Designing a minibinder against the chaperone ClpB

The target is the chaperone ClpB from Burkholderia gladioli.

Target sequence: MTVLDANLSVPFAIARQPFRYVMTFHGQYTGNTLYYIDDLTIGSRYTVRGFDGETMLAASRGFYWRNELQAPIGQSGQAIYVGLDYGRVWGPQPIVLVGTQLAGAVIGVKGSVATRFGAYGYDLFAGMPVYKPSGFPTARITVGFQATAQF

Starting binder sequence: QKIKITFLFEFAGYDDDDGGPEIKRVKILIDIPDKNGEIKVIKYAFYSKNPKVLLKQLKDKLHKYFKDNKKVKKILYLLLKLLEKFLKIQ

Predicted starting complex, target first:
């Protein structure tokens, strides 16, 4: 199985306003049939956002491409962001899939701080589908909160 | 030697006519390194439509598992308090 992971984080400015573009790409390919545990799934927070994750698309080959535009809130370590994610899966059994592609959008606020006592972060987000196959069941909106503490 | 705790709450919802978004899942991941640098992962996932029931289940589990680890217990309590305010649970 071949796997490609790419990550990019680029600061820039428009009209003297600071922004940051963050991109995550994961692709995988195999010539062989995999057990379902090794399949790529899309349609959840860690793949294509904007879906409730109750039903996902899965196959042995595919990718997801996560794109995030962040606007920092001063120098507080917090940022407002918007995201647009796209993913596609395919494999030896494409005829059993409802479809092959998902696209979703997200908006959120996140922040983190590193201290002598630990690293702490949060992410408050809302998302919705932008594209899904006909008949693919998912909520109209997904809202969530993530908090992380490392010490 | 670092402990990592991740809380993830996800809600799926439509309109506000039933009192707000329905909770789809709550995940808690706790990564605990041992003396050899190997990581023990403690994982909880809860699925409930009622946020009050979900928070009670989380509190009970955290109390039972970590009553002997004051550091982890304090951090988890702080995260739970923030979550309660976010959910506006009364």
């Amino acid at each position: 199985m071949t796997v490609l992971d790419a990550n990019l984080s680029v600061p820039f400015a428009i009209a003297r306003q600071p922004f940051r573009y963050v991109m995550t790409f994961h692709g995988q390919y195999t010539g062989n049939t995999l057990y379902y545990i090794d399949d790529l799934t899309i349609g959840s927070r860690y793949t294509v956002r904007g879906f409730d994750g109750e039903t996902m698309l899965a196959a042995s080959r595919g990718f997801y491409w996560r794109n995030e535009l962040q606007a920092p809130i001063g120098q507080s370590g917090q940022a407002i962001y918007v995201g647009l994610d796209y993913g596609r899966v395919w494999g030896p059994q494409p005829i059993v899939l409802v479809g092959t592609q998902l696209a979703g959008a997200v908006i959120g606020v996140k922040g983190s701080v590193a201290t002598r006592f630990g690293a702490y972060g949060y992410d408050l987000f809302a998302g919705m589908p932008v594209y899904k196959p006909s008949g693919f069941p998912t909520a109209r909106i997904t809202v969530g909160f993530q908090a992380t503490a490392q010490f | 030697q670092k402990i990592k705790i991740t809380f993830l709450f996800e809600f799926a919802g439509y309109d506000d006519d039933d009192g707000g978004p329905e909770i789809k899942r709550v995940k808690i991941l706790i990564d605990i390194p041992d003396k050899n640098g190997e990581i023990k992962v403690i994982k909880y996932a809860f699925y409930s439509k009622n946020p009050k029931v979900l928070l009670k289940q989380l509190k009970d589990k955290l109390h039972k598992y970590f009553k002997d680890n004051k550091k982890v217990k304090k951090i988890l309590y702080l995260l739970l308090k923030l979550l309660e305010k976010f959910l506006k649970i009364q």

All structures and binding effects described here are computed, not measured.

The first step makes L8M and R25I together, and predicted affinity stays about level. Leu8, in the binder's first strand, lies against the target's Arg45, Tyr46, Phe125 and Gln146, of which Met8 keeps only Arg45 and Gln146. In the second strand, Arg25 hydrogen-bonds to the backbone of target Asp52 and forms a salt bridge with Glu54, while Ile25 finds no lasting partner. The contacts do not explain why these losses cost so little. The starting sequence remains the working design.

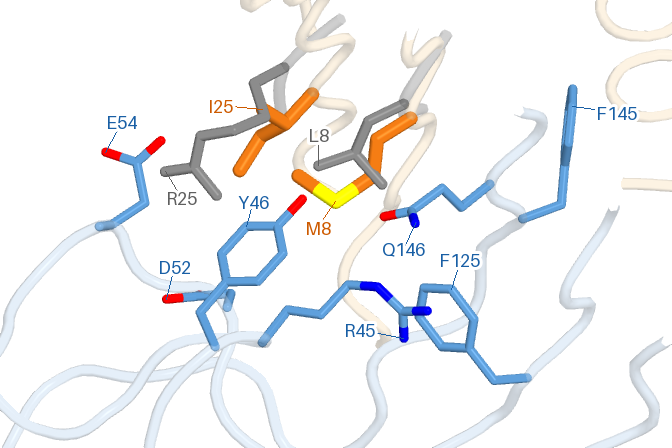
L8M and R25I near target Arg45, Tyr46, Asp52, Glu54, Phe125 and Gln146, with old side chains in gray, new ones in orange and target residues in blue. These views use one predicted model apiece and draw its polar contacts as dashes; only those that persist from model to model count as bonds in the text.

With G13L and I75F, predicted affinity rises sharply. Leu13 keeps the backbone hydrogen bond that glycine makes with target Ile141 and adds one with Arg140. In the binder's second helix, Phe75 rests against target Thr148 and Ala149, whereas Ile75 meets Phe151. Binder Phe7, Glu10 and Leu79 also gain contacts, while Phe86 loses target Phe145. Leucine may steady a strand that glycine leaves flexible, and the ring may fill space beside the helix, but neither edit can be credited alone. Both enter the working design.

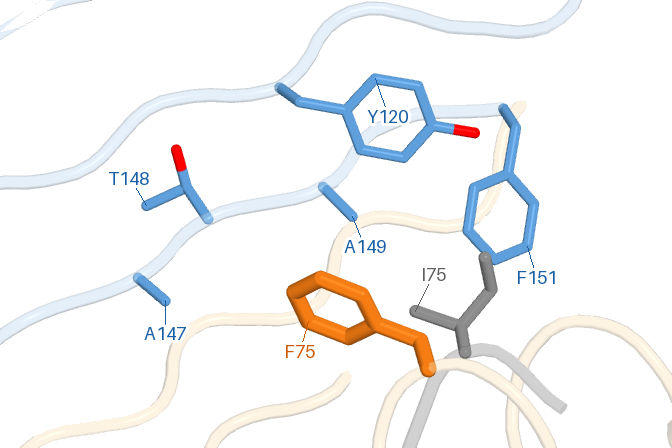
I75F with target Tyr120, Ala147, Thr148, Ala149 and Phe151.

Y14K makes little difference to predicted affinity. Tyr14, in a binder loop, hydrogen-bonds to target Asp52 and leans on Thr138 and Ala139, while Lys14 makes no consistent contact. Among other shifts, binder Leu13 loses its bond to target Arg140, and binder Lys24 gains a salt bridge with Asp52, which may offset the losses. Tyr14 stays.

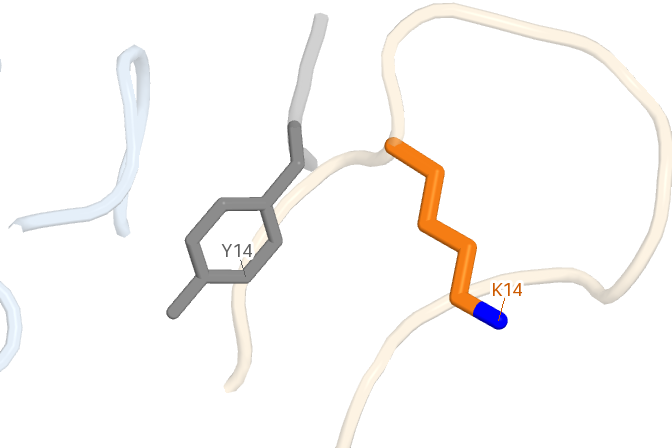
Y14K, with the old binder overlaid on the new pose and no target residue near enough to draw.

After I3E and F9Y, the binder is predicted to bind worse. Both positions keep their backbone hydrogen bonds, to target Phe151 and Phe145 respectively, but binder Phe7 parts from Phe145 and Lys24 loses its salt bridge with target Glu54. More polar side chains may be a poor match for these aromatic neighbours, though the two effects cannot be separated. Neither edit is kept.

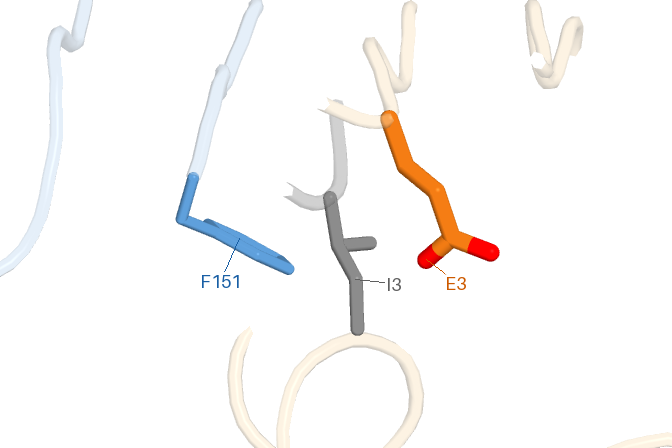
I3E beside target Phe151.

The next step pairs K4E with E10R, and predicted affinity falls steeply. Binder Lys4 only grazes target Ala149 and Gln150, while Glu4 reaches Thr148. Binder Glu10 lies against target Phe125, whereas Arg10 meets Thr142 and hydrogen-bonds to the backbone of Asp52. Polar contacts appear elsewhere, but binder Thr6, Phe7 and Lys24 each lose some packing. A positive charge near target Arg45 could be unfavorable, although either charge reversal may be responsible. Both are dropped.

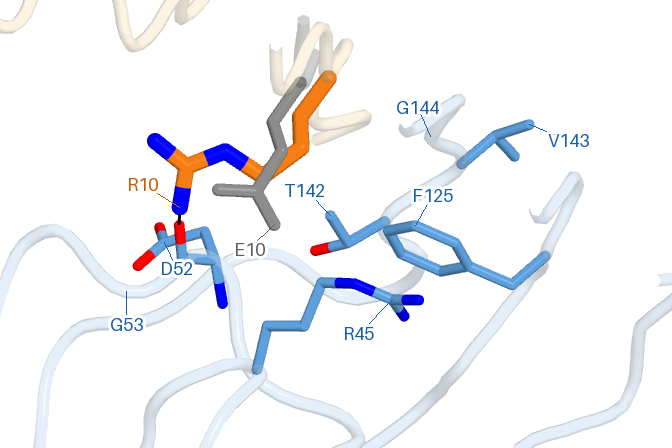
E10R among target Arg45, Asp52, Phe125 and Thr142.

K2R leaves predicted affinity essentially unchanged. At this loop position near the binder's N-terminus, lysine and arginine both lie against target Gln150 and Phe151, and binder Lys4 now also settles against Gln150. One long, positive side chain seems to serve as well as the other, and the working design keeps Lys2.

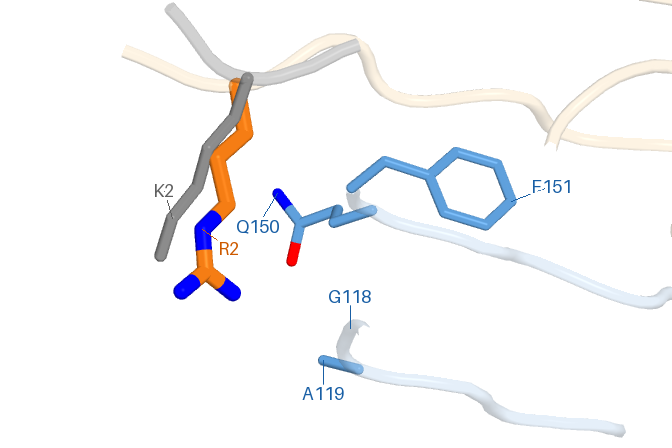
K2R with target Gly118, Ala119, Gln150 and Phe151.

Predicted affinity decreases with A12Y. Ala12, in the binder's first strand, only brushes target Ala139, Ile141 and Thr142. Tyr12 makes fuller contact with Asp52, Ala139 and Thr142, but binder Lys24 comes away from target Glu54 and their salt bridge breaks. The bulky ring may disturb the pairing at this acidic loop by more than its own contacts repay. Ala12 is retained.

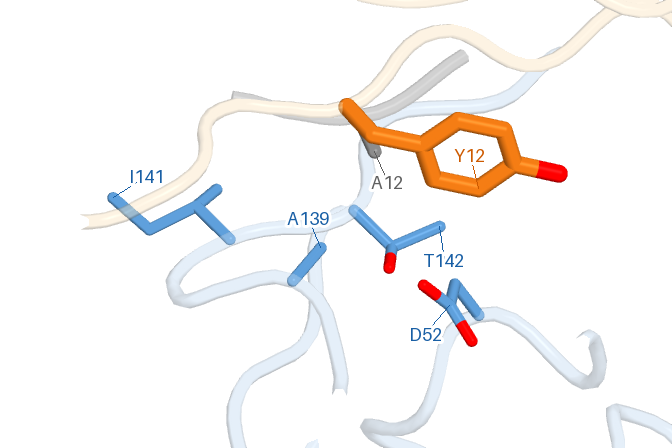
A12Y with target Asp52, Ala139, Ile141 and Thr142.

The F7L variant is predicted to bind worse. Leu7 preserves the backbone hydrogen bond with target Ala147 but lacks the contact that the Phe7 ring makes with target Phe145. Binder Thr6 and Leu79 also lose their packing against Thr148 and Ala147 respectively, although Lys4 picks up Thr148. As leucine is also hydrophobic, the size or flat shape of the ring probably matters here. The edit is set aside.

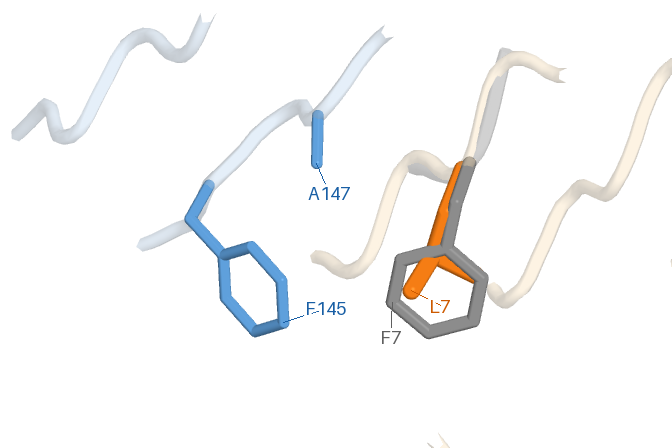
F7L beside target Phe145 and Ala147.

With R25T, predicted affinity falls. Binder Arg25 hydrogen-bonds to the backbone of target Asp52, while Thr25 has no regular contact with the target, and nothing else shifts. Threonine is probably too short to span the gap from the second strand to that loop. Arg25 remains.

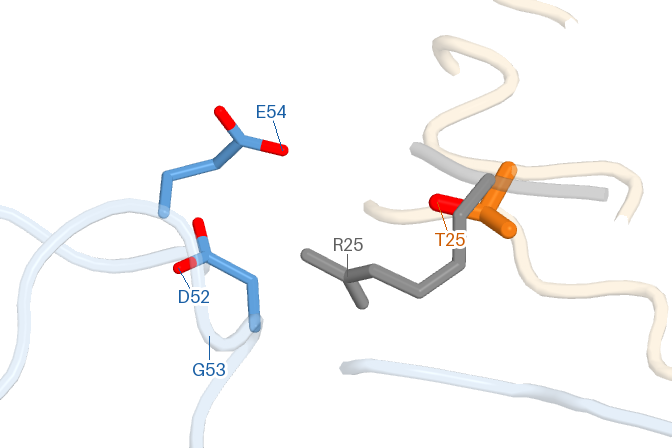
R25T with target Asp52, Gly53 and Glu54.

L8F is predicted to bind about as well as the working design. Binder Leu8 touches target Arg45, Phe125 and Gln146, whereas Phe8 keeps only Gln146, and binder Glu10 gains a contact with target Gly144. Together with the earlier methionine, this suggests that the position accepts several hydrophobic shapes. Leu8 stays.

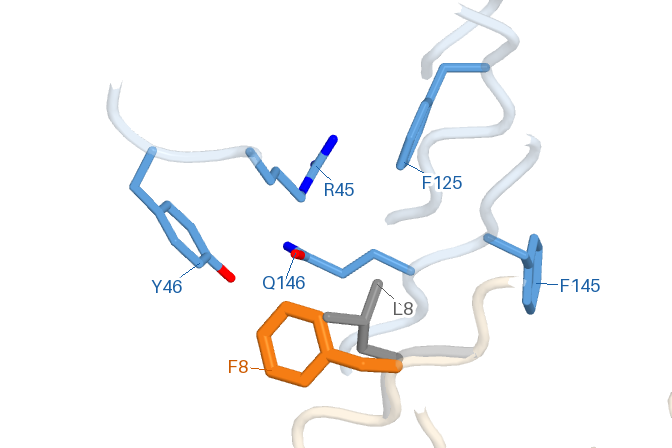
L8F among target Arg45, Tyr46, Phe125, Phe145 and Gln146.

Predicted affinity increases with K4Y. Where binder Lys4 merely skims target Ala149 and Gln150, Tyr4 lies against Thr148 and Gln150. Tyrosine suits a strand, and its broad ring plausibly covers these uncharged polar side chains better than a flexible lysine does. Glu4 also reaches Thr148 in the earlier step, but its effect there cannot be told apart from that of E10R. K4Y joins the working design.

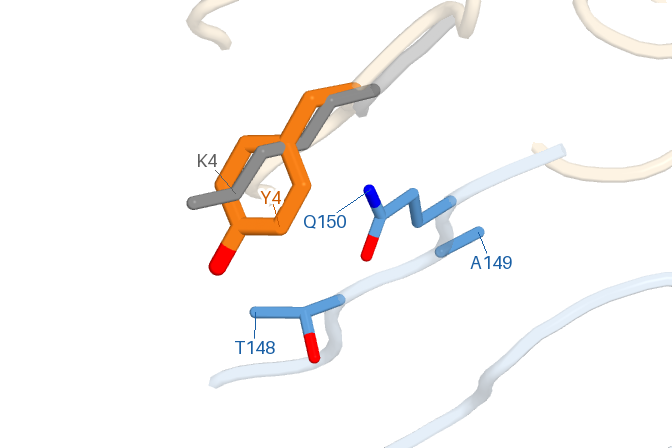
K4Y with target Thr148, Ala149 and Gln150.

The F11Q variant is predicted to bind better. Binder Phe11 and Gln11 both form a backbone hydrogen bond with target Val143 and sit against that residue, so the local contacts do not explain the gain. Nearby, binder Phe9 now meets target Phe145, while Lys24 loses touch with target Asp52. Removing one ring may let its neighbour on the strand settle more closely. F11Q is carried forward.

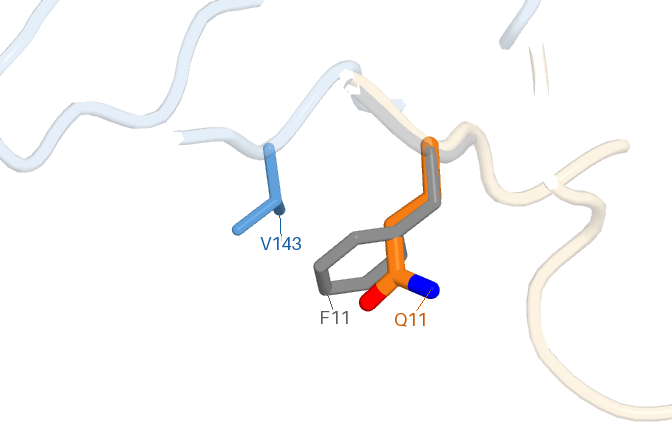
F11Q beside target Val143.

I3L has no appreciable effect on predicted affinity. Both residues make the same backbone hydrogen bond with target Phe151, and no other contact changes. This binder position appears to work mainly through its main chain, which would leave little to choose between similar hydrophobic side chains. Ile3 is kept.

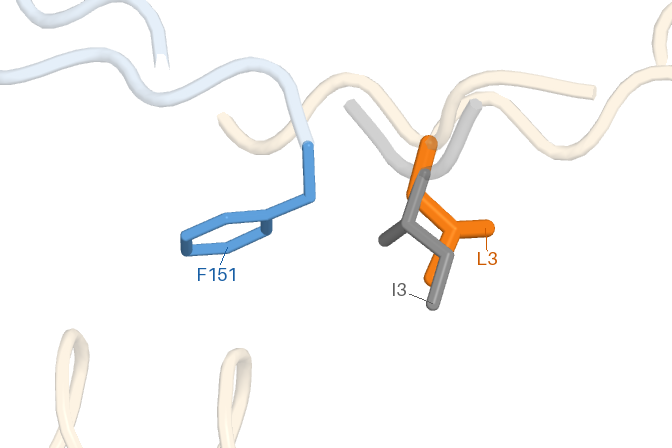
I3L beside target Phe151.

On making R25E, predicted affinity decreases. In the working design, Arg25 has both its hydrogen bond to the target's Asp52 backbone and a salt bridge with Glu54. Glu25 has neither and makes only glancing contact with target Tyr46, to which binder Lys27 now hydrogen-bonds. A carboxylate cannot replace arginine as a hydrogen-bond donor and is probably repelled by the acidic loop. The edit is dropped.

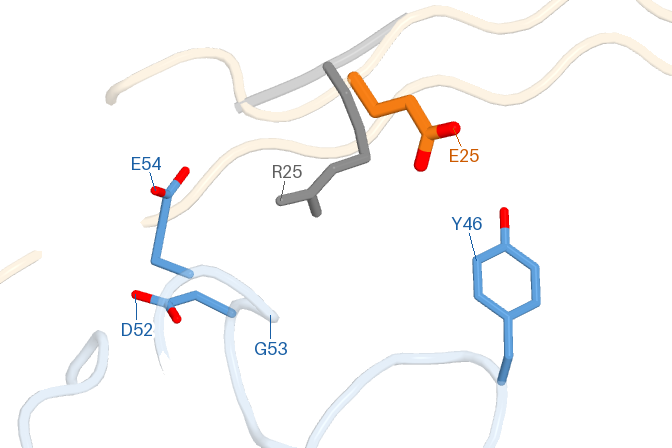
R25E with target Tyr46, Asp52, Gly53 and Glu54.

Combining I5V with L13F leaves predicted affinity about where it is. Binder Val5 keeps the backbone bond to target Ala149 but loses isoleucine's contact with Phe151. Binder Phe13 keeps leucine's interactions with target Arg140 and Ile141 and also reaches Val143. Elsewhere, binder Lys24, Arg25 and Phe75 gain contacts, while Phe9 loses target Phe145. Gains and losses may cancel, or both edits may be neutral. Neither is adopted.

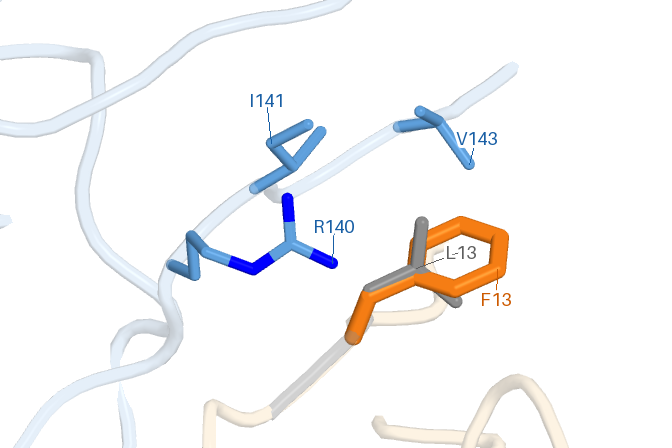
L13F with target Arg140, Ile141 and Val143.

With R25Y, the binder is predicted to bind worse. Tyr25 rests against target Glu54 but replaces neither arginine's salt bridge there nor its hydrogen bond to Asp52, and binder Lys24 loses its own salt bridge with Glu54. A large neutral ring evidently reaches the loop, yet seems a poor substitute for those polar interactions. Arg25 stays.

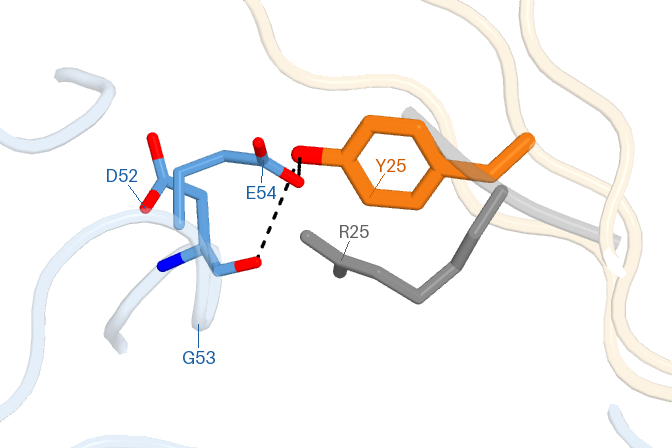
R25Y with target Asp52, Gly53 and Glu54.

The best design overall carries K4Y, F11Q, G13L and I75F. It is predicted to bind far better than the starting binder, and its interface is modelled with confidence.

Final binder sequence: QKIYITFLFEQALYDDDDGGPEIKRVKILIDIPDKNGEIKVIKYAFYSKNPKVLLKQLKDKLHKYFKDNKKVKKFLYLLLKLLEKFLKIQ

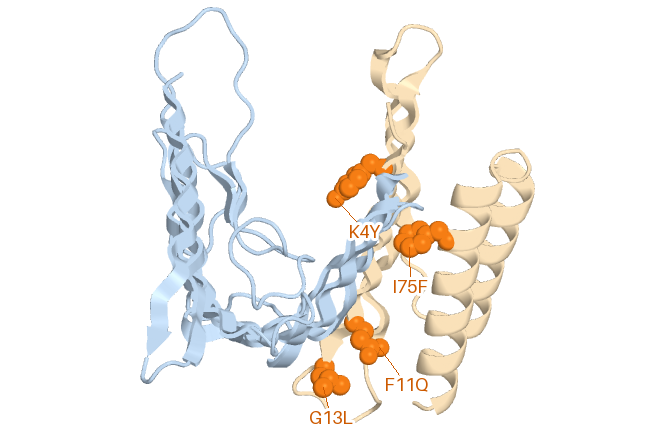
The whole final complex, with the target in pale blue, the binder in pale orange and the side chains changed by K4Y, F11Q, G13L and I75F as orange spheres.

Against this target, the predictions favor a binder strand that pairs backbone to backbone with the target stretch from Arg140 to Phe151, through binder positions 3, 5, 7, 9, 11 and 13. Along that strand they favor tyrosine over lysine at 4, beside target Gln150, phenylalanine over leucine at 7, against target Phe145, and glutamine over phenylalanine at 11. The largest gain comes jointly from leucine in place of glycine at 13 and phenylalanine at 75, where the binder's helix covers target Tyr120 and Ala147 to Ala149.

At the target's acidic loop, around Asp52 and Glu54, the predictions favor the long, positive side chains of binder Lys24 and Arg25. Threonine, glutamate and tyrosine at 25 each lower predicted affinity, although isoleucine, tried only alongside L8M in the starting binder, is an unexplained exception. There is more freedom at binder positions 2, 3 and 8, which accept chemically similar residues, and at 14, which accepts lysine.

The changes to avoid are a bulky ring at binder position 12, loss of the ring at 7, the paired charge reversals at 4 and 10, and the paired polar substitutions at 3 and 9. Extra contact at an edited position does not ensure higher predicted affinity, so each edit is best judged together with what its neighbours gain or lose.